Interviewer: The target is the bacterial cell shape determination protein CcmA: MKSESDLKIEKLLKKGVKIPNPESIEIGPEVDTNRISGDGVVIYSGCKIFGRSMLILQGSILGYEGPVTIESCQIGPHVELKGGFFRNAVFLKKSSMGSGANVREGTILEEESSGRPPRL

The starting design is an 86-residue minibinder: RILNLSLEEYEEAARDLARHLLTLFEIPGADDLRVEEEEGSEGYPALRFINPEGNSFEIQSPRALAEAFELSFGITPEEYIRRKNQ

Predicted starting complex, target first:
Amino acid sequence: MKSESDLKIEKLLKKGVKIPNPESIEIGPEVDTNRISGDGVVIYSGCKIFGRSMLILQGSILGYEGPVTIESCQIGPHVELKGGFFRNAVFLKKSSMGSGANVREGTILEEESSGRPPRL
Amino acid sequence: RILNLSLEEYEEAARDLARHLLTLFEIPGADDLRVEEEEGSEGYPALRFINPEGNSFEIQSPRALAEAFELSFGITPEEYIRRKNQ
Repeated sequence: MKSESDLKIEKLLKKGVKIPNPESIEIGPEVDTNRISGDGVVIYSGCKIFGRSMLILQGSILGYEGPVTIESCQIGPHVELKGGFFRNAVFLKKSSMGSGANVREGTILEEESSGRPPRL
Repeated sequence: RILNLSLEEYEEAARDLARHLLTLFEIPGADDLRVEEEEGSEGYPALRFINPEGNSFEIQSPRALAEAFELSFGITPEEYIRRKNQ
């Protein structure tokens, strides 16, 4: 018997999402696979994805350094979430978070830019 | 300016984005948001919207507003305001 998660994983694989270890990930029952791009998206081992509002746009990479658990986030294009837990947040294009990170709910993360701390 | 909006229009757009995101995340109080202004950038203040329970969303810059608008609504904040005010 295939679980609902397994059926969603099959749909993601068919539309071009790269999932190196499909047996290791979980896709929650409310997740709409139409809101996950098949273009350049990679979901690494141990990732768990939940929430009906979940959105993952093209080129985004989850869990390269460690498992990502994510719920109800808006993931813009070319976002990298290297590992950790994220819920009710917006990740704008080209933003990234290191492994083991958490963000407060209601956070909108931008690409790191010229607003970095000044160099000496 | 990065956006072609008055400060009043900027706050209106930012409030509607915050309401949309709270609703999308199923967090209550989207219609009861108060606003606090904080030091901003690029000619606009940062705006923090706070629900009665203390959950908050911050629109830190006009760039963040514009990008979040495209992600959420597929249009610019200027176009959104223009359509809303017809």

Where do they meet?

Designer: On the binder's first helix, L21, L24 and F25 rest against target residues including S53, Q74, N88 and V90, and nearby E26 pairs with target R52. Binder F57, on the third strand, meets target G106. From the second helix, A64 touches target E110, E67 touches target L92 and K93, and L71 touches target L55, L57 and Q74. All structures and binding changes here are computed, not measured.

Interviewer: Can I order L to N at position 71 without losing binding?

Designer: No, predicted binding drops sharply. The variant cannot be reliably placed on the target. Polar asparagine is probably a poor partner for target L55 and L57, which the leucine lies against.

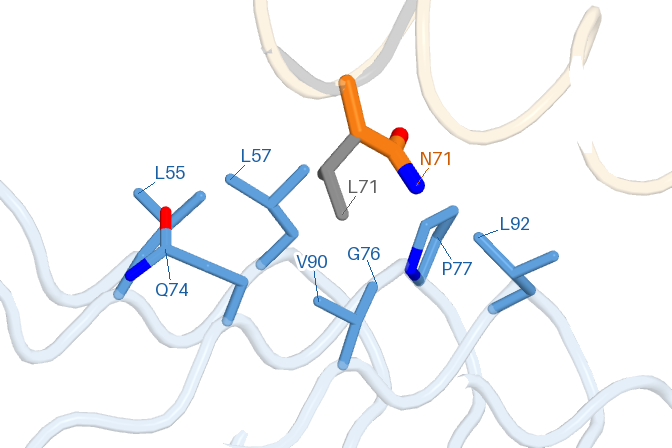
L to N at position 71, overlaid on the earlier pose, with the old side chain gray, the new one orange and target residues, including L55, L57 and Q74, blue. Only one of the repeated predictions is pictured each time, with dashes for its possible hydrogen bonds; the discussion ignores those that don't recur across predictions.

Interviewer: Should F to H at position 25, with E to D at position 67, go into affinity maturation?

Designer: No, modelled binding suffers badly. Histidine gains hydrogen bonds to target Q74 and the S72 backbone but loses A89. The shorter aspartate keeps target L92 and loses K93. Lost packing may outweigh the new bonds, though either mutation could be responsible.

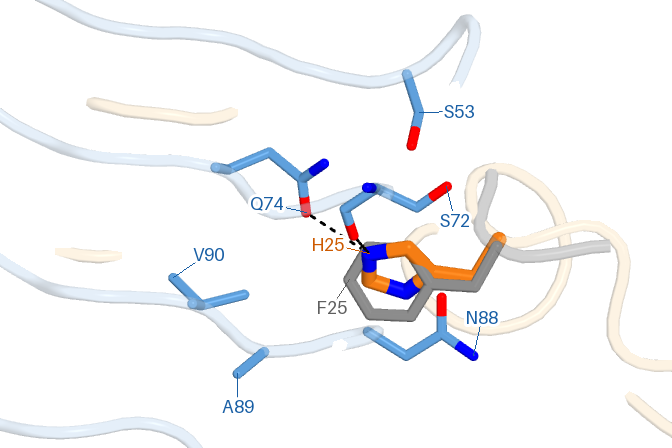
F to H at position 25, with target S72, Q74, N88 and A89.

Interviewer: Tighter or looser after L to D at position 24?

Designer: Much looser, by prediction. Leucine's packing against target S53 and Q74 gives way to a salt bridge with R52 and a hydrogen bond to Q74, while binder L71 loses target Q74. Polar pairing apparently cannot replace the leucine's fit.

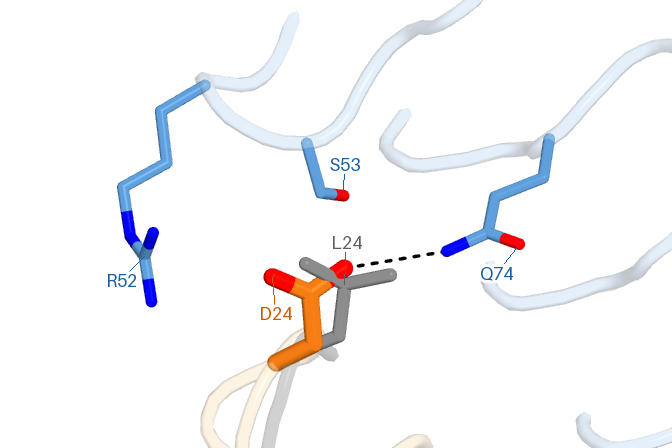
L to D at position 24, with target R52, S53 and Q74.

Interviewer: Can I safely order R to Q at position 1 with P to A at position 77?

Designer: Yes, binding is expected to improve, and this becomes the running best. Neither position holds a target contact before or after. Elsewhere, binder S56 gains a hydrogen bond to target R104, binder A68 meets target I108, and binder F25 loses target Q74. Removing proline might steady the third helix, but the trial doesn't separate the mutations.

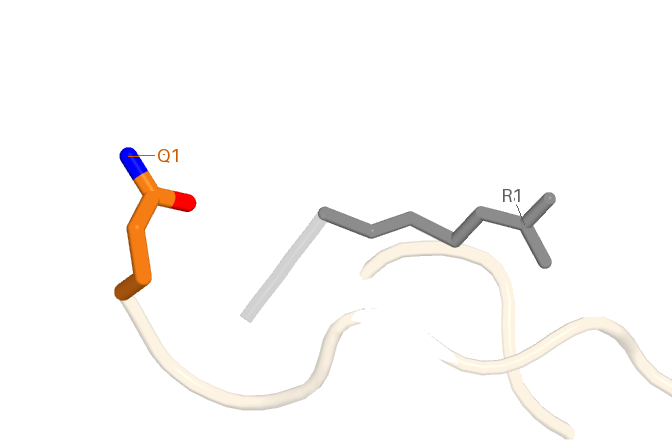
R to Q at position 1, with the old binder overlaid on the new pose and no target residue near enough to draw.

Interviewer: Do Q to Y at position 60 and L to Q at position 71 belong in affinity maturation?

Designer: No, predicted binding falls far below the running best, with no dependable pose. Binder Q60, in a loop, normally hydrogen-bonds to target E110 and the I108 backbone. Tyrosine may not fit that arrangement, and position 71 again turns polar beside target leucines.

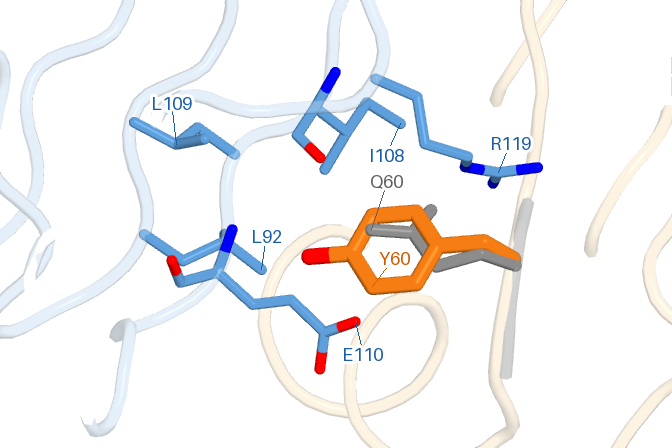
Q to Y at position 60, overlaid on the earlier pose, with target I108 and E110.

Interviewer: Tighter or looser after L to M at position 24?

Designer: Looser, in the model. Methionine touches target S53 and Q74 just as leucine does, and binder L71 adds target G76, so the contacts don't explain the decline.

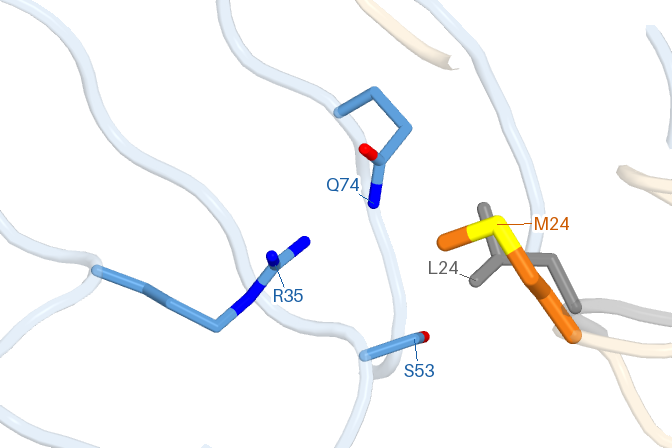
L to M at position 24, with target R35, S53 and Q74.

Interviewer: Can I order S to R at position 56 with R to K at position 63 without worry?

Designer: No, expect a large loss of binding. Serine's hydrogen bond to target R104 is replaced by a positive charge beside that arginine, which probably repels it. Position 63 only grazes target E110 either way. Binder Q60 also loses its hydrogen bonds to target I108 and E110.

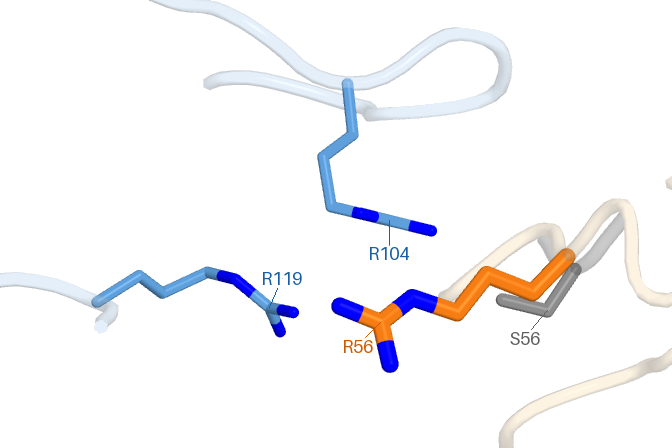
S to R at position 56, with target R104 and R119.

Interviewer: Should L to V at position 21 go into affinity maturation?

Designer: No, it severely undermines predicted binding, and no convincing pose emerges. Valine is shorter and less suited to a helix, so it may fail to reach target V90 as leucine does.

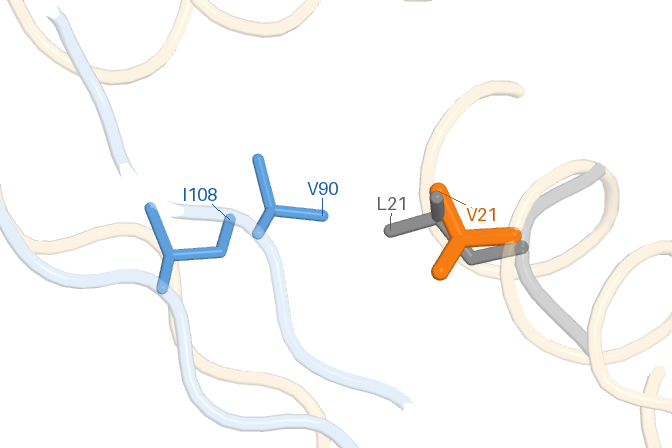
L to V at position 21, with target V90 and I108.

Interviewer: Tighter or looser after E to G at position 26 and L to F at position 65?

Designer: Tighter, by prediction, so both join the running best. Glycine gives up the salt bridge to target R52, and position 65, on the second helix, has no lasting target contact either way.

Binder E58 gains a salt bridge to target R104 and a backbone-to-backbone hydrogen bond with G106. Binder L24 gains a backbone hydrogen bond to target S53 but leaves Q74, and binder S56 and S61 lose their bonds to target R104 and E110, respectively. The binder may settle differently, through either mutation or both.

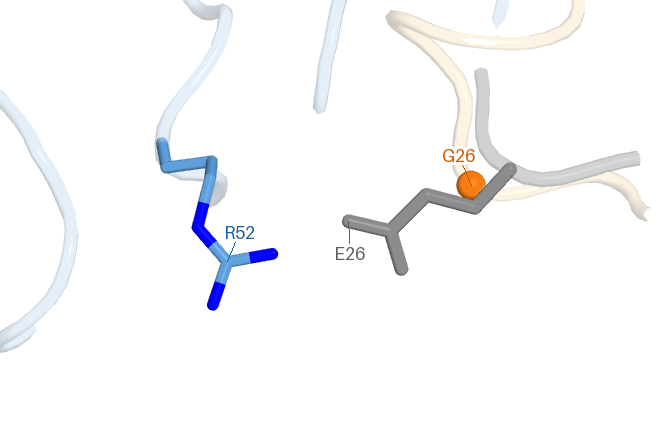
E to G at position 26, with target R52.

Interviewer: Can I order F to S at position 25 and keep binding?

Designer: No, computed binding falls steeply. Serine hydrogen-bonds to target N88, but that seems a poor exchange for an aromatic ring covering N88 and A89.

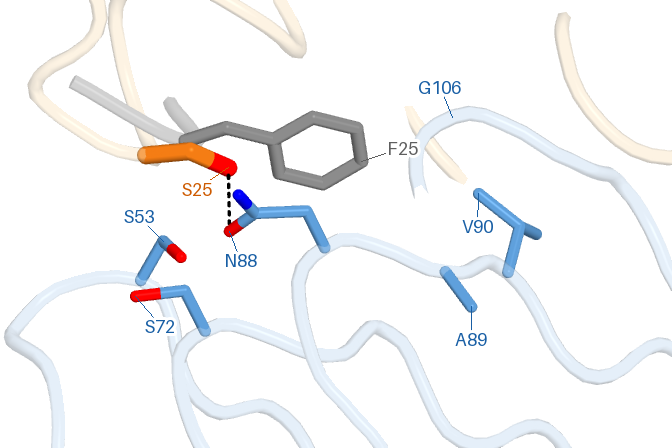
F to S at position 25, with target N88 and A89.

Interviewer: Should E to L at position 58 and Q to R at position 60 go forward?

Designer: No, predicted binding is far weaker. Position 58 loses its bonds to target R104 and G106, leaving leucine just brushing G106 and I108. Arginine only skims target E110, without glutamine's hydrogen bonds, and binder A64 loses target I108. Together, the mutations appear to dismantle a polar anchor.

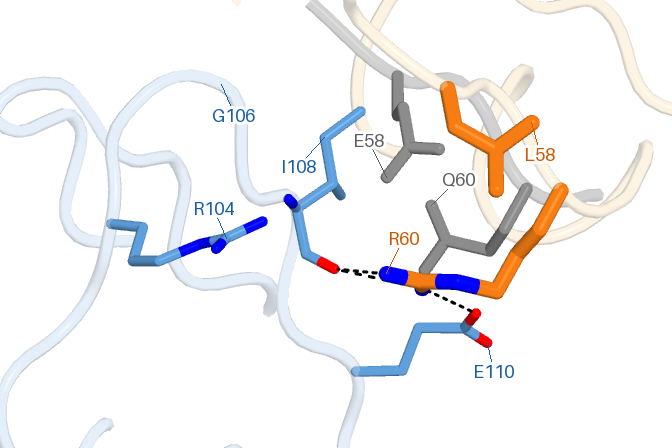
E to L at position 58 and Q to R at position 60, with target R104, G106, I108 and E110.

Interviewer: Tighter or looser after R to T at position 63?

Designer: Much looser, the model says. Both residues make only glancing contact with target E110, so the contacts offer no explanation. Threonine's branched side chain might unsettle the second helix.

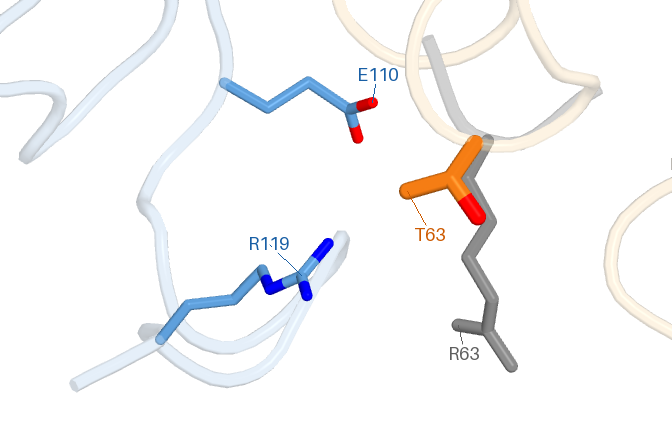
R to T at position 63, with target E110 and R119.

Interviewer: Is it safe to order L to M at position 21 with F to D at position 25?

Designer: No, expected binding drops heavily, and the pose is uncertain. The original side chains cover target V90, N88 and A89. Burying aspartate's charge there would probably be costly, though methionine may contribute.

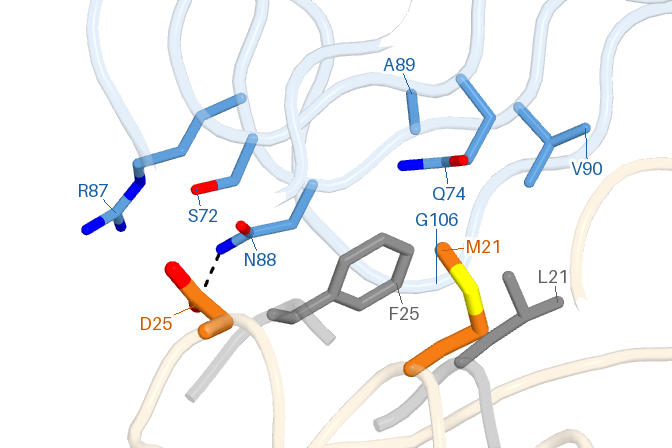
L to M at position 21 and F to D at position 25, with target N88, A89 and V90.

Interviewer: Should L to M at position 21 go into maturation with F to L at position 25?

Designer: No, modelled binding is again far weaker, without a reliable pose. Both side chains remain hydrophobic, which suggests that the target patch from N88 to V90 also needs a particular shape at one or both positions.

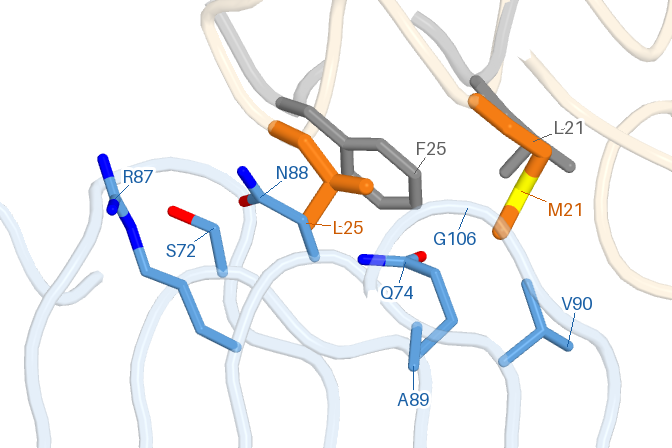
L to M at position 21 and F to L at position 25, overlaid on the earlier pose, with target N88, A89 and V90.

Interviewer: Tighter or looser after L to Y at position 24 and Q to L at position 60?

Designer: Far looser in the prediction, with no trustworthy placement. Tyrosine may be too bulky where leucine meets target S53, and a leucine side chain at 60 cannot make glutamine's hydrogen bonds to target I108 and E110.

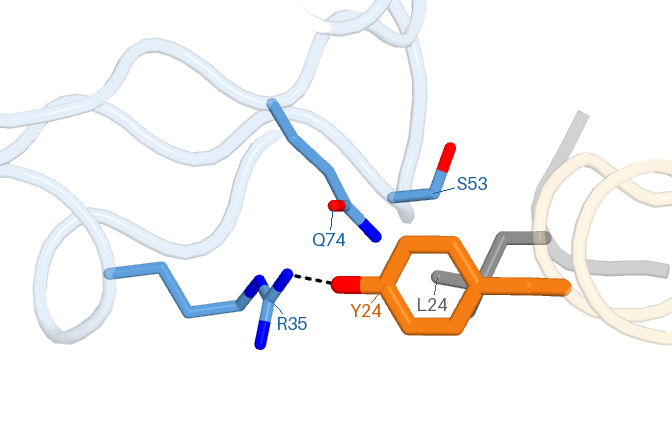
L to Y at position 24, with target R35, S53 and Q74.

Interviewer: Can I order L to V at position 24 with E to K at position 67 without losing binding?

Designer: No, a large drop is predicted. Valine preserves the contacts with target S53. Lysine keeps target L92 and reaches E111, but loses the packing and backbone hydrogen bond at K93. Reversing the charge near that target lysine is a plausible cause, even though binder S61 regains its bond to target E110.

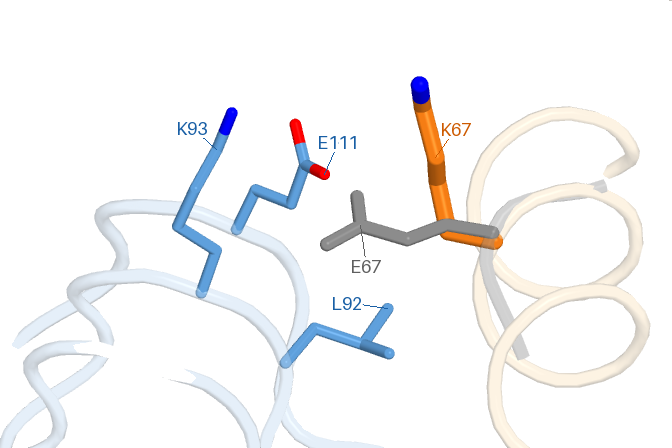
E to K at position 67, with target L92, K93 and E111.

Interviewer: Should Q to L at position 60 and E to Q at position 67 enter affinity maturation?

Designer: No, they greatly weaken computed binding. Leucine loses glutamine's hold on target I108 and E110, while binder Q67 retains target L92 but releases K93. Either loss could matter, and a regained bond from binder S61 to target E110 apparently cannot compensate.

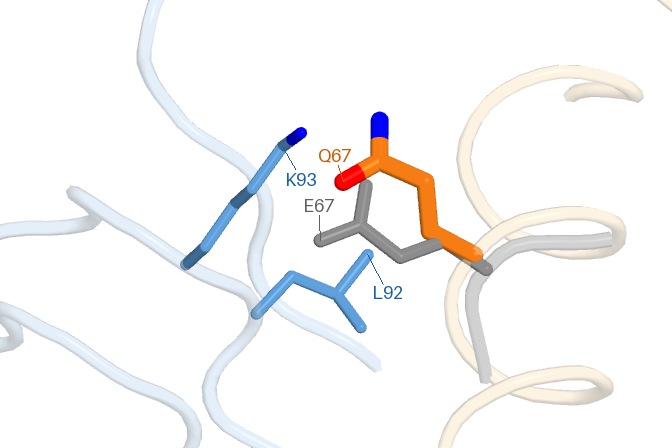
E to Q at position 67, with target L92 and K93.

Interviewer: Tighter or looser after L to V at position 21 and L to I at position 71?

Designer: Much looser, as modelled, with the pose unresolved. The original leucines meet target V90 and L55, respectively. Valine at 21 is already damaging alone in an earlier trial, so this says little about isoleucine.

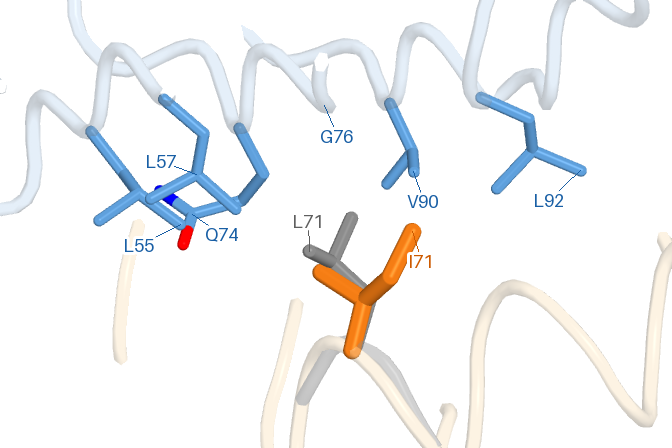
L to I at position 71, overlaid on the earlier pose, with target L55, L57 and V90.

Interviewer: Can I order N to R at position 55 without worrying about binding?

Designer: Yes, predicted binding improves, making this the running best. Asparagine, on the third strand, has no stable target contact, whereas the longer arginine forms a salt bridge with target E105. It also approaches positively charged target R87, but the attraction seems to prevail.

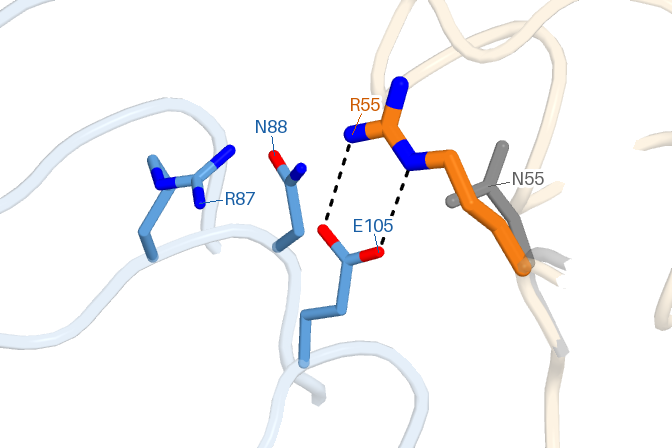
N to R at position 55, with target R87, N88 and E105.

Interviewer: Which design comes out best overall?

Designer: That one, with predicted binding far better than the start. It carries R to Q at position 1, E to G at position 26, N to R at position 55, L to F at position 65 and P to A at position 77.

Its sequence is: QILNLSLEEYEEAARDLARHLLTLFGIPGADDLRVEEEEGSEGYPALRFINPEGRSFEIQSPRAFAEAFELSFGITAEEYIRRKNQ

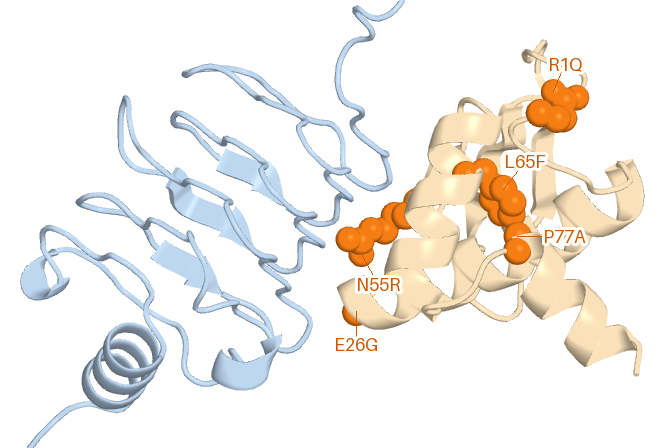
The whole final complex, with the target pale blue, the binder pale orange and side chains that differ from the start as orange spheres.

Interviewer: What does this target want from a binder?

Designer: The predictions favor closely fitting hydrophobic side chains on the first helix: leucine at 21 against target V90, leucine at 24 against target S53, and phenylalanine at 25 over target N88 and A89. Binder F57, A64 and A68 add nonpolar cover around target I108.

Around that packing, they favor matched polar partners: arginine at 55 for target E105, glutamate at 58 for target R104 with backbone pairing to G106, glutamine at 60 for the target I108 backbone, and glutamate at 67 for target L92 and K93. The evidence for 58, 60 and 67 comes only from paired mutations.

They also favor keeping binder L71 and R63, although neither is a prominent contact in the final complex. They argue against shrinking the first helix's hydrophobic residues or trading their packing for hydrogen bonds and, more tentatively, against positive charge at binder positions 56 and 67, beside target R104 and K93.